# A nanobody against the helical face of an ADP-ribose 1''-phosphate phosphatase

## The two chains and the site

Target, an ADP-ribose 1''-phosphate phosphatase from Eurotiales (possibly one domain of it): MDLPSVQSKITEIEGDLFHAPDGAALIHACNCQGSWGKGIAKAFKDKYPAAFAIYRSHCQNLLSSPRYRFEPAVQSEESHARSSRGVQLPEGTALIIPPQKRDSEANGKKHWIICLFTSRGFGRAVSPPDVIVRNTELAVADMTRQLAELQAGQSSEEESVEELWSCRFNAGLFGVPWERSRTVLEDAGLEVTVVRPHGG
Starting nanobody (VHH), the binder: QVQLVESGGGLVQPGGSLRLSCAASGFTISDYWMYWVRQAPGKGPEWLSHMFGDGSFIKYTDSVKGRFTISRDNAKNTLYLQMNSLKPDDTAVYYCVAVDFGRRIKMYWGQGTQVTVSS

Predicted complex (target, then binder):
């Protein structure tokens, strides 16, 4: 039996994610608390303060007026107990932020910002790695649905997502080896340019 | 050429079942994100279910979960939606949508098939 060759659509380069082409969507992993205070999240906040305000408002609204998604009960390898059924939004979802006028004017490029909500909290409250990977799978699927909806709703509109770019999300302060998140992108059949910073 | 042709719609009584088919040509169905989308009169499109990969990317919206099942037959290059326990609120045009998330996102729609749930 011949093994079909599935070629990865992931291109990894060294450079500056924020130099991505005009119209690119920049993907990064986010906590659900509305904080971009450290690591690459701080760089996103500094470069895209208007997009940050939208991300923060989204998180604050869901914290003040909680809404939930429900998962089937799941028995984990490390526990015989079934997993929780209700998960507070936005965990396991994506937020797609259109290019903001102030950010675009300041940067000279129109970038979409895509937040994947992979961890409930940050710092000492970062979600366990298996939870982050599961949330990544769910958020990526939610992202693809939202991208499809945007394309369908934009008839011949001016602004569309031209291509997908990302950092090595989840691998920094969330502490999940990059290969696990890269596998999610590959298994989803996505073409993504992944940028790692110089020296690291 | 990429084409999607839906079939299997019709008039059915509440509580009944229908199986929609979406025959794809010009591409391999397993390489695309496949969606079922419905549009009821006077409402926006509702993205019901999707499928990609080995089944790790199968999901349903809450309104159809437990009643509808998405599946595919790769040998026939065909996507299916099994619809059970149909309700009047399920009355809509049902579309099959294929999306390639490559360098440029490409989206293809079928012509739609009418499902009417009525006494």
């Amino acid at each position: 039996m011949d093994l079909p060759s599935v070629q990865s659509k992931i291109t990894e380069i060294e450079g500056d994610l924020f130099h991505a082409p005009d119209g690119a969507a920049l993907i990064h992993a986010c906590n659900c608390q509305g904080s971009w205070g450290k690591g690459i999240a701080k760089a996103f906040k500094d470069k895209y303060p208007a997009a940050f305000a939208i991300y923060r408002s989204h998180c604050q609204n869901l914290l003040s007026s909680p809404r939930y998604r429900f998962e089937p009960a799941v028995q984990s390898e490390e526990s015989h107990a079934r997993s929780s059924r209700g998960v507070q939004l936005p965990e396991g979802t994506a937020l797609i932020i259109p290019p903001q006028k102030r950010d675009s004017e300041a940067n000279g490029k129109k970038h979409w910002i895509i937040c994947l909500f992979t961890s409930r909290g940050f710092g000492r409250a970062v979600s366990p790695p298996d939870v982050i990977v599961r949330n990544t799978e769910l958020a990526v699927a939610d992202m693809t649905r939202q991208l499809a909806e945007l394309q369908a709703g934009q008839s011949s509109e001016e602004e569309s997502v031209e291509e997908l770019w990302s950092c090595r999300f989840n691998a920094g302060l969330f502490g999940v080896p990059w290969e696990r998140s890269r596998t999610v992108l590959e298994d989803a059949g996505l073409e993504v340019t992944v940028v790692r910073p110089h020296g690291g | 050429q990429v084409q999607l042709v839906e079939s299997g719609g019709g008039l059915v009584q509440p509580g009944g079942s229908l199986r929609l088919s979406c025959a794809a040509s010009g591409f391999t169905i397993s390489d695309y994100w496949m969606y079922w989308v419905r549009q009821a009169p006077g409402k926006g499109p509702e993205w019901l279910s999707h499928m990609f990969g080995d089944g790790s990317f199968i999901k349903y919206t809450d309104s159809v979960k437990g009643r509808f099942t998405i599946s595919r037959d790769n040998a026939k290059n065909t996507l299916y939606l099994q619809m059970n326990s149909l309700k009047p609120d399920d009355t809509a045009v049902y579309y099959c949508v294929a999306v390639d998330f490559g360098r440029r996102i490409k989206m293809y729609w079928g012509q739609g098939t009418q499902v009417t749930v009525s006494s």

The enzyme removes a phosphate from ADP-ribose 1''-phosphate, a by-product of tRNA splicing. Nothing here was measured in a laboratory: the structures were computed, and each effect was judged from how a structure prediction model rated the interface.

The site on the target is mostly helical. Small or greasy residues (Ala141, Ala148, Ala152, Ala188, Leu147, Leu190) lie among many acids (Glu137, Asp142, Glu149, Glu162, Glu163, Asp187, Glu191). The starting binder covered the helices with aromatic side chains from CDR1, CDR2 and the framework, while its CDR3 ran past Leu147 and Leu190 to the acids. Binder residues are numbered sequentially along the chain, not by an antibody scheme.

Each variant was compared with the reference, the best-scoring design so far. A variant that scored higher became the new reference; otherwise its changes were dropped.

## CDR2 and the acidic edge

The first variant combined His50Ile and Phe52Asn, both in CDR2, and scored far below the reference. Phe52 had lain against the target's Asp187, Ala188 and Gly189, while His50 only grazed Ala141. With both replaced, the model could not place the binder dependably. Asparagine is smaller and more polar than phenylalanine, which probably left Ala188 poorly covered, though the pair cannot be separated.

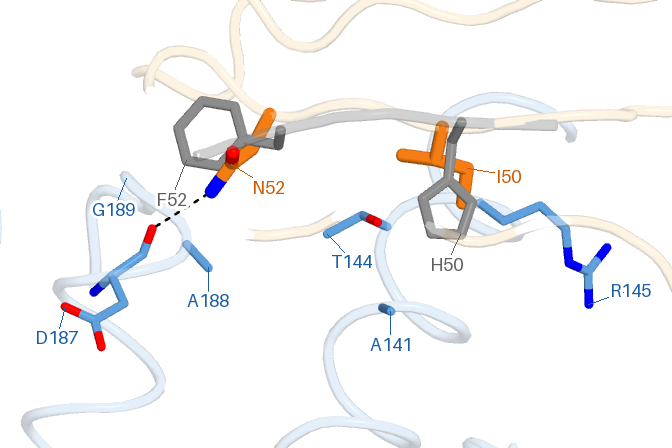
Close-up of His50Ile and Phe52Asn, old side chains gray and new ones orange, with the target's Ala141, Asp187, Ala188 and Gly189 among the residues in blue. These views use one predicted model apiece and draw its polar contacts as dashes; a bond that most other predictions lack is treated as absent in the text.

The next variant joined Asp54Ser in CDR2 to Arg103Lys in CDR3, and the modelled interface improved. It became the reference. Residue 54 had no lasting contact with the target in either form. Arg103 had formed salt bridges with the target's Glu163 and Glu191; Lys103 lost both but still lay against Glu191, and its backbone kept a hydrogen bond there. The contacts therefore do not explain the gain. Removing a negative charge at 54 may have suited so acidic a site.

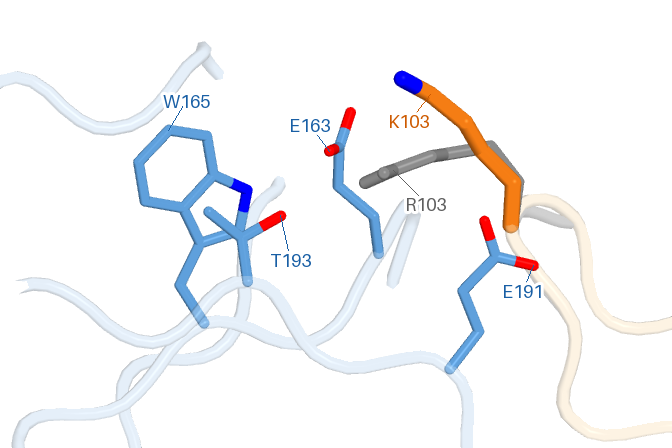
Close-up of Arg103Lys beside the target's Glu163 and Glu191.

## Phe101 between the helix and the strand

Phe101Leu and Lys103His, both in CDR3, made up the following variant, which the calculation strongly disfavored. In the reference, Phe101 rested on the target's Thr144, Leu147 and Leu190, and its backbone paired with that of Glu191. Lys103 also held Glu191. The variant had no reliable placement, so its new contacts cannot be read. Leucine is greasy but smaller than phenylalanine and not aromatic, a possible reason for the drop; the loss of lysine's full positive charge may equally have mattered.

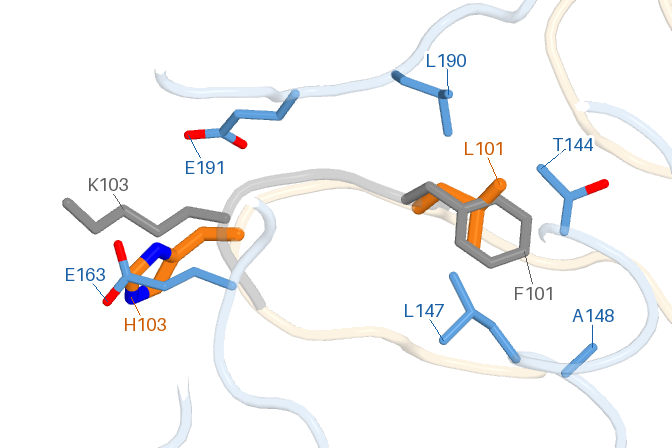
Close-up of Phe101Leu and Lys103His near the target's Thr144, Leu147, Glu163, Leu190 and Glu191.

## Aromatic side chains around Ala141 and Ala188

Trp33Met in CDR1 was tried with Phe57His in CDR2, and predicted binding was much weaker. Trp33 had covered the target's Ala141, Thr144 and Ala188, with a side-chain hydrogen bond to the backbone of Ala188. Met33 kept only Thr144 and Ala188. Phe57 had touched Ala141, Asp187 and Ala188, whereas His57 met Glu137 instead. New contacts from Phe52 to Ala141 and from Arg104 to Glu162 did not compensate. The likely cause is less greasy aromatic surface over the alanines, but the two changes were not separated.

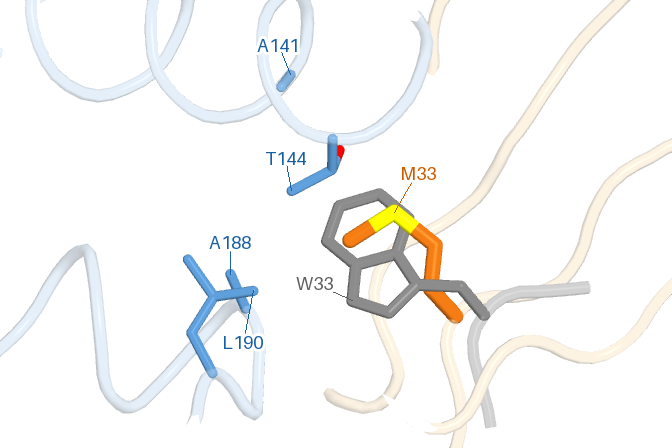
Close-up of Trp33Met over the target's Ala141, Thr144 and Ala188.

Three changes came next: Phe52Tyr and Phe57Val in CDR2, and Gly102Leu in CDR3. The variant scored below the reference. Tyr52 kept its predecessor's contacts and added a side-chain hydrogen bond to the backbone of the target's Gly189, and Leu102 reached Val6, Gln7 and Glu191. Val57, however, kept only Ala141. The whole binder also shifted, costing Asp100 its salt bridge with Lys9 and Phe101 its backbone pairing with Glu191. Valine's smaller size may have contributed, but this set cannot show which change did the harm.

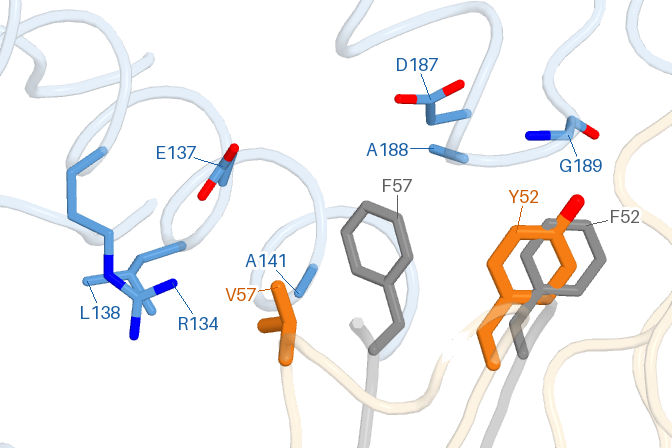
Close-up of Phe52Tyr and Phe57Val near the target's Ala141, Asp187, Ala188 and Gly189.

Phe57Val was then tested alone, and again the modelled interface deteriorated. Val57 merely brushed the target's Ala141 and lost Asp187 and Ala188 altogether. Arg104 gained a salt bridge with Glu162 and Ile105 a contact with Leu147, yet the score still fell. Here the effect belongs to a single change: valine is probably too small to fill the space that phenylalanine occupied.

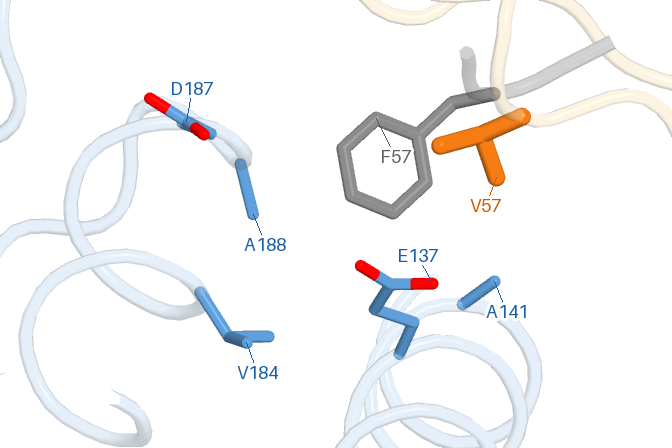
Close-up of Phe57Val beside the target's Ala141, Asp187 and Ala188.

## CDR3 from Lys9 to Gln151

A triple variant carried Tyr35Val in CDR1 with Asp100Gly and Ile105Asp in CDR3; it was disfavored by the calculation. Tyr35 had lain on the target's Ala148, and Val35 had no lasting contact. Gly100 lost the salt bridge that Asp100 had made with Lys9. Asp105 still met Gln151, as Ile105 had. His50 gained hydrogen bonds to Thr144 and to the backbone of Ala141, while Phe57 exchanged Ala141 for Val184. Putting a negative charge at 105, close to an acidic surface, may have hurt, but no one change can be blamed.

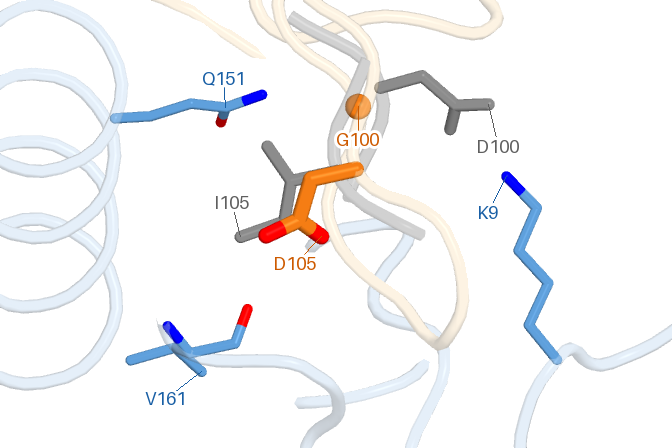
Close-up of Asp100Gly and Ile105Asp near the target's Lys9 and Gln151.

Val99Pro and Arg104Tyr, again in CDR3, were paired next, and the variant scored far below the reference. Both original residues had only light contact with the target, Val99 with Ala148 and Arg104 with Glu162. Once they were changed, no trustworthy arrangement emerged. Such slight contacts do not account for so large a fall. Tyrosine does remove a positive charge near Glu162, which may be part of the reason.

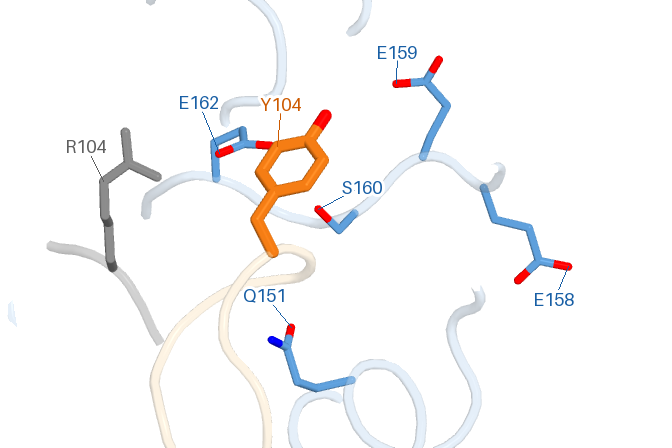
Close-up of Arg104Tyr near the target's Gln151 and Glu162, with the variant laid onto the earlier design's pose.

Phe52Tyr in CDR2 then returned with Gly102Leu, this time alongside Asp100Lys and with Phe57 intact. Predicted binding was stronger, and the variant became the reference. Tyr52 held the same three target residues as Phe52: Asp187, Ala188 and Gly189. Lys100 gave up the salt bridge with Lys9 and only skimmed Gln7, while Leu102 lightly met Gln7 and Glu191. Lys103 newly reached Glu163. These modest shifts do not clearly explain the gain. Exchanging a negative charge for a positive one may suit the many acids nearby, but the credit remains shared.

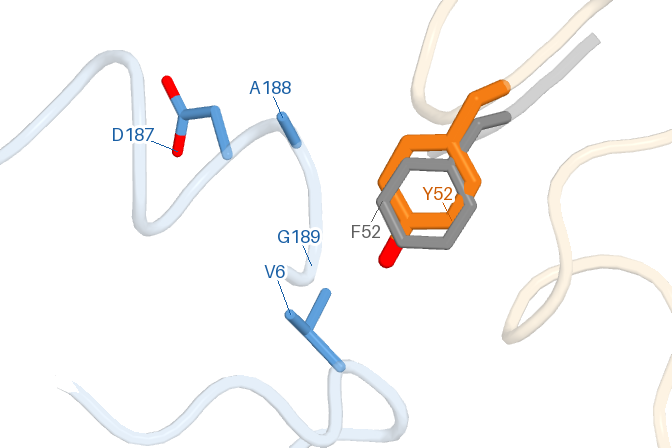
Close-up of Phe52Tyr against the target's Asp187, Ala188 and Gly189.

## The CDR1 margin and the middle of CDR3

Ser30Gln, a lone change in CDR1, left the score essentially level, and the reference was kept. Neither serine nor glutamine held any lasting contact with the target. Both are polar and uncharged, so a neutral result at the rim is unsurprising.

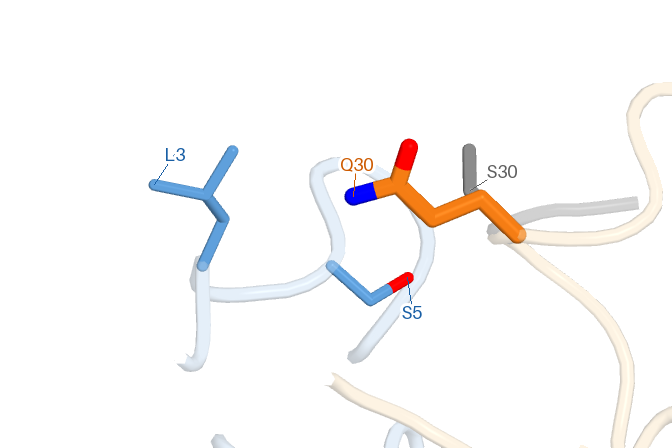
Close-up of Ser30Gln near the target's Leu3 and Ser5.

Next, CDR3 took three changes together, Val99Ser, Leu102His and Ile105Arg, and the modelled interface deteriorated badly. Val99 had lightly touched the target's Ala148, Leu102 had skimmed Gln7 and Glu191, and Ile105 had rested on Gln151. The altered loop could not be positioned with any certainty. All three changes replaced greasy side chains with polar or charged ones, a plausible common cause, although their separate effects are unknown.

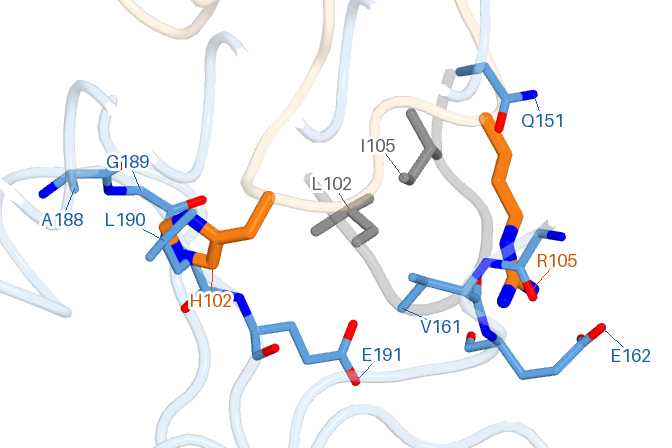
Close-up of Leu102His and Ile105Arg near the target's Gln151 and Glu191, with the variant laid onto the earlier design's pose.

Leu102Phe and Ile105Leu kept CDR3 greasy, but this variant too scored below the reference. Phe102 settled on the target's Lys9, and Leu105 touched Leu147 as well as Gln151. Elsewhere, Trp47 exchanged Ala152 for Arg145, Lys65 gained a hydrogen bond to the backbone of the target's Phe70, and Lys103 lost Glu163. More contacts did not mean a better score. The bulk of phenylalanine at 102 may have disturbed its neighbors.

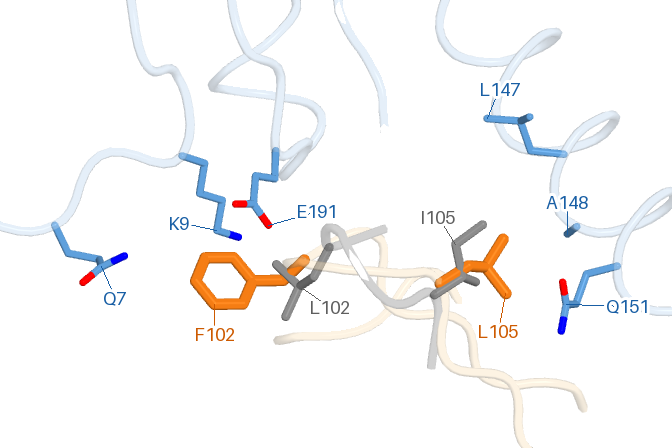
Close-up of Leu102Phe and Ile105Leu near the target's Lys9, Leu147 and Gln151.

## Phe101 and its neighbors

Phe57Trp in CDR2 was combined with Phe101Trp and Lys103Arg in CDR3, and predicted binding was weaker. Trp57 kept the target's Glu137, Ala141, Asp187 and Ala188, adding a side-chain hydrogen bond to the backbone of Asp187. Trp101 kept every contact of Phe101 and added Ala148. Arg103 retained the salt bridge with Glu163 and the backbone bond to Glu191, but no longer lay against either acid. Tyr35 lost its hydrogen bond to the backbone of Thr144. Perhaps the larger tryptophans crowded the interface; the contacts alone do not settle it.

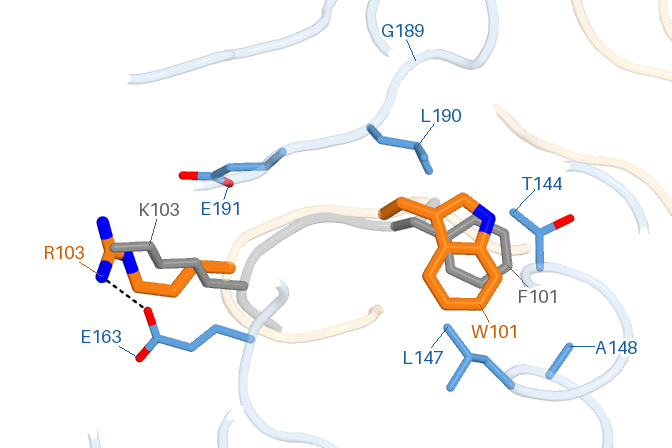
Close-up of Phe101Trp and Lys103Arg near the target's Leu147, Ala148, Glu163, Leu190 and Glu191.

Asp31Asn in CDR1 and Phe101His in CDR3 followed, and the pair scored far below the reference. Asp31 had made a hydrogen bond to the target's Ser5, which Asn31 only grazed. His101 kept Thr144, Leu190 and the backbone pairing with Glu191, but lost Leu147. Val99 gained Ala148 as Trp47 lost Ala152. Histidine is more polar than phenylalanine and so probably a poorer partner for leucine, though Asp31Asn may share the blame.

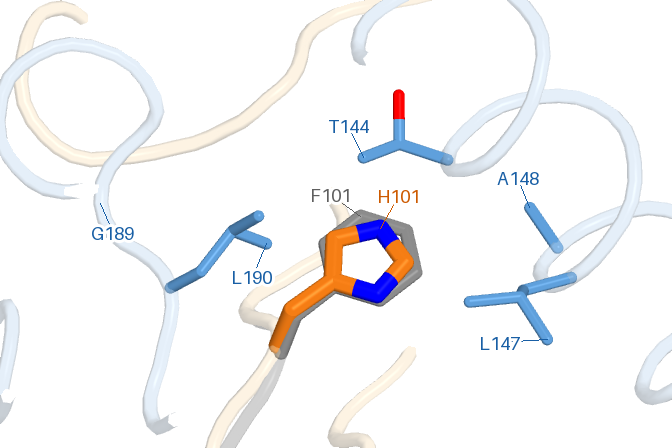
Close-up of Phe101His near the target's Thr144, Leu147 and Leu190.

## CDR1 and CDR2 over Thr144 and Ala188

Tyr52Trp, a single change in CDR2, was favored by the calculation and became the reference. Trp52 still covered the target's Ala188 and Gly189, and it exchanged its contact with the side of Asp187 for a side-chain hydrogen bond to that residue's backbone. Around it, His50 gained hydrogen bonds to Thr144 and to the backbone of Ala141. Tyr35 moved from Arg145 to Thr144, and Trp33 lost Ala141. Tryptophan's larger aromatic surface, with a polar group to satisfy the backbone, is the likely reason.

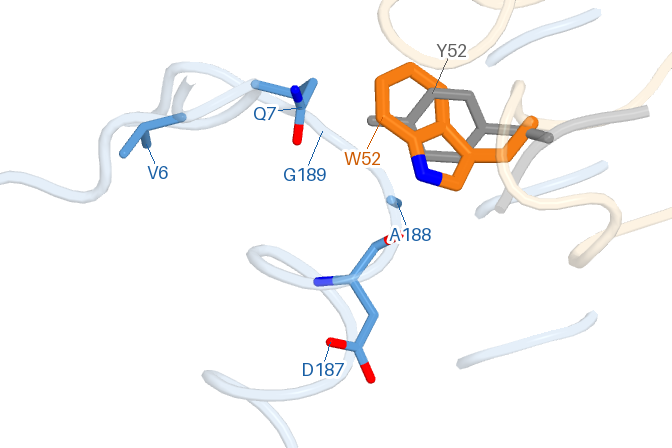
Close-up of Tyr52Trp against the target's Asp187, Ala188 and Gly189.

Asp31Tyr and Tyr35Trp in CDR1 were joined with Phe101Lys in CDR3, and the modelled interface deteriorated sharply. Asp31 had formed a hydrogen bond to the target's Gln7. Tyr35 had covered Thr144 and Ala148, with a hydrogen bond to the backbone of Thr144. Phe101 had its usual place by Leu147 and Leu190. None of this survived in a dependable model. A charged lysine among leucines is a probable contributor, but all three changes are implicated.

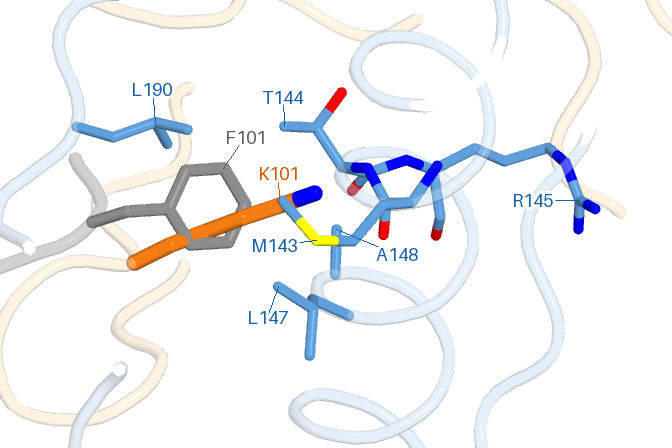
Close-up of Phe101Lys near the target's Thr144, Leu147 and Leu190, with the variant laid onto the earlier design's pose.

Trp33Thr in CDR1 and Trp52Leu in CDR2 removed two tryptophans at once, and the variant scored far below the reference. Trp33 had covered the target's Thr144 and Ala188, and Trp52 had covered Ala188 and Gly189; each also had a side-chain hydrogen bond to the target's backbone. The model lost any clear placement. Threonine and leucine are smaller and not aromatic, so they probably left this surface exposed.

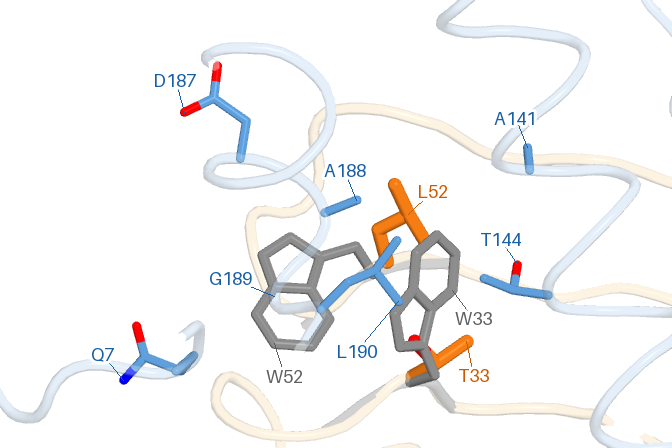
Close-up of Trp33Thr and Trp52Leu near the target's Thr144, Asp187, Ala188 and Gly189, with the variant laid onto the earlier design's pose.

## The complete design

The best design overall was therefore the variant made by Tyr52Trp. Relative to the start it carried Phe52Trp, Asp54Ser, Asp100Lys, Gly102Leu and Arg103Lys, and it scored far above it, with a confidently predicted interface.

Best design, the binder: QVQLVESGGGLVQPGGSLRLSCAASGFTISDYWMYWVRQAPGKGPEWLSHMWGSGSFIKYTDSVKGRFTISRDNAKNTLYLQMNSLKPDDTAVYYCVAVKFLKRIKMYWGQGTQVTVSS

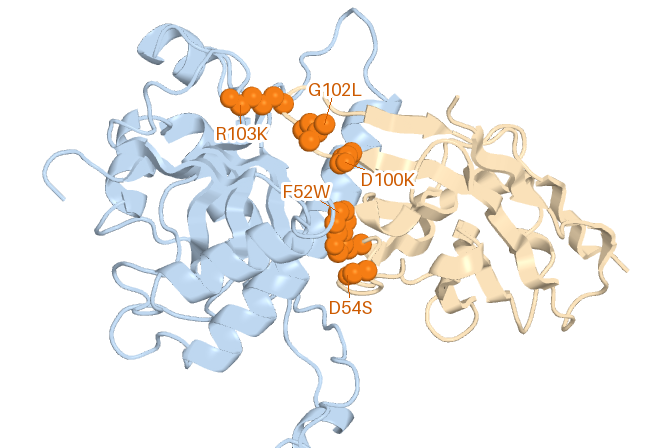
The whole complex, target pale blue and binder pale orange, with the side chains that differ from the start shown as orange spheres.

## What this target wants from a binder

The predictions favor broad aromatic side chains over the target's helices. Position 52 gives the clearest lesson: tryptophan scored above tyrosine in a direct comparison, while asparagine and leucine appeared only in failed pairs. Position 57 wants phenylalanine. Valine alone was worse, and histidine and tryptophan were in variants that lost ground. Tryptophan at 33 is also favored, since methionine and threonine each accompanied a large drop, though never alone.

Phe101 should stay between Thr144, Leu147 and Leu190. Leucine, histidine, lysine and tryptophan all came with lower scores, always beside other changes. Tyr35 likewise outlasted valine and tryptophan in mixed variants.

Near Glu163 and Glu191, lysine at 103 looks preferable to arginine, and histidine did poorly, but none of these was isolated. Lys100, Leu102 and Ser54 belong to improved combinations, so their individual worth is unproven. Ile105 is best kept, as aspartate, arginine and leucine all sat in weaker variants. Position 30 appears free to vary.

What to avoid is small or polar replacements at the aromatic positions, and several simultaneous changes within CDR3's greasy stretch. Nor should contacts simply be counted: several variants gained some and still scored lower.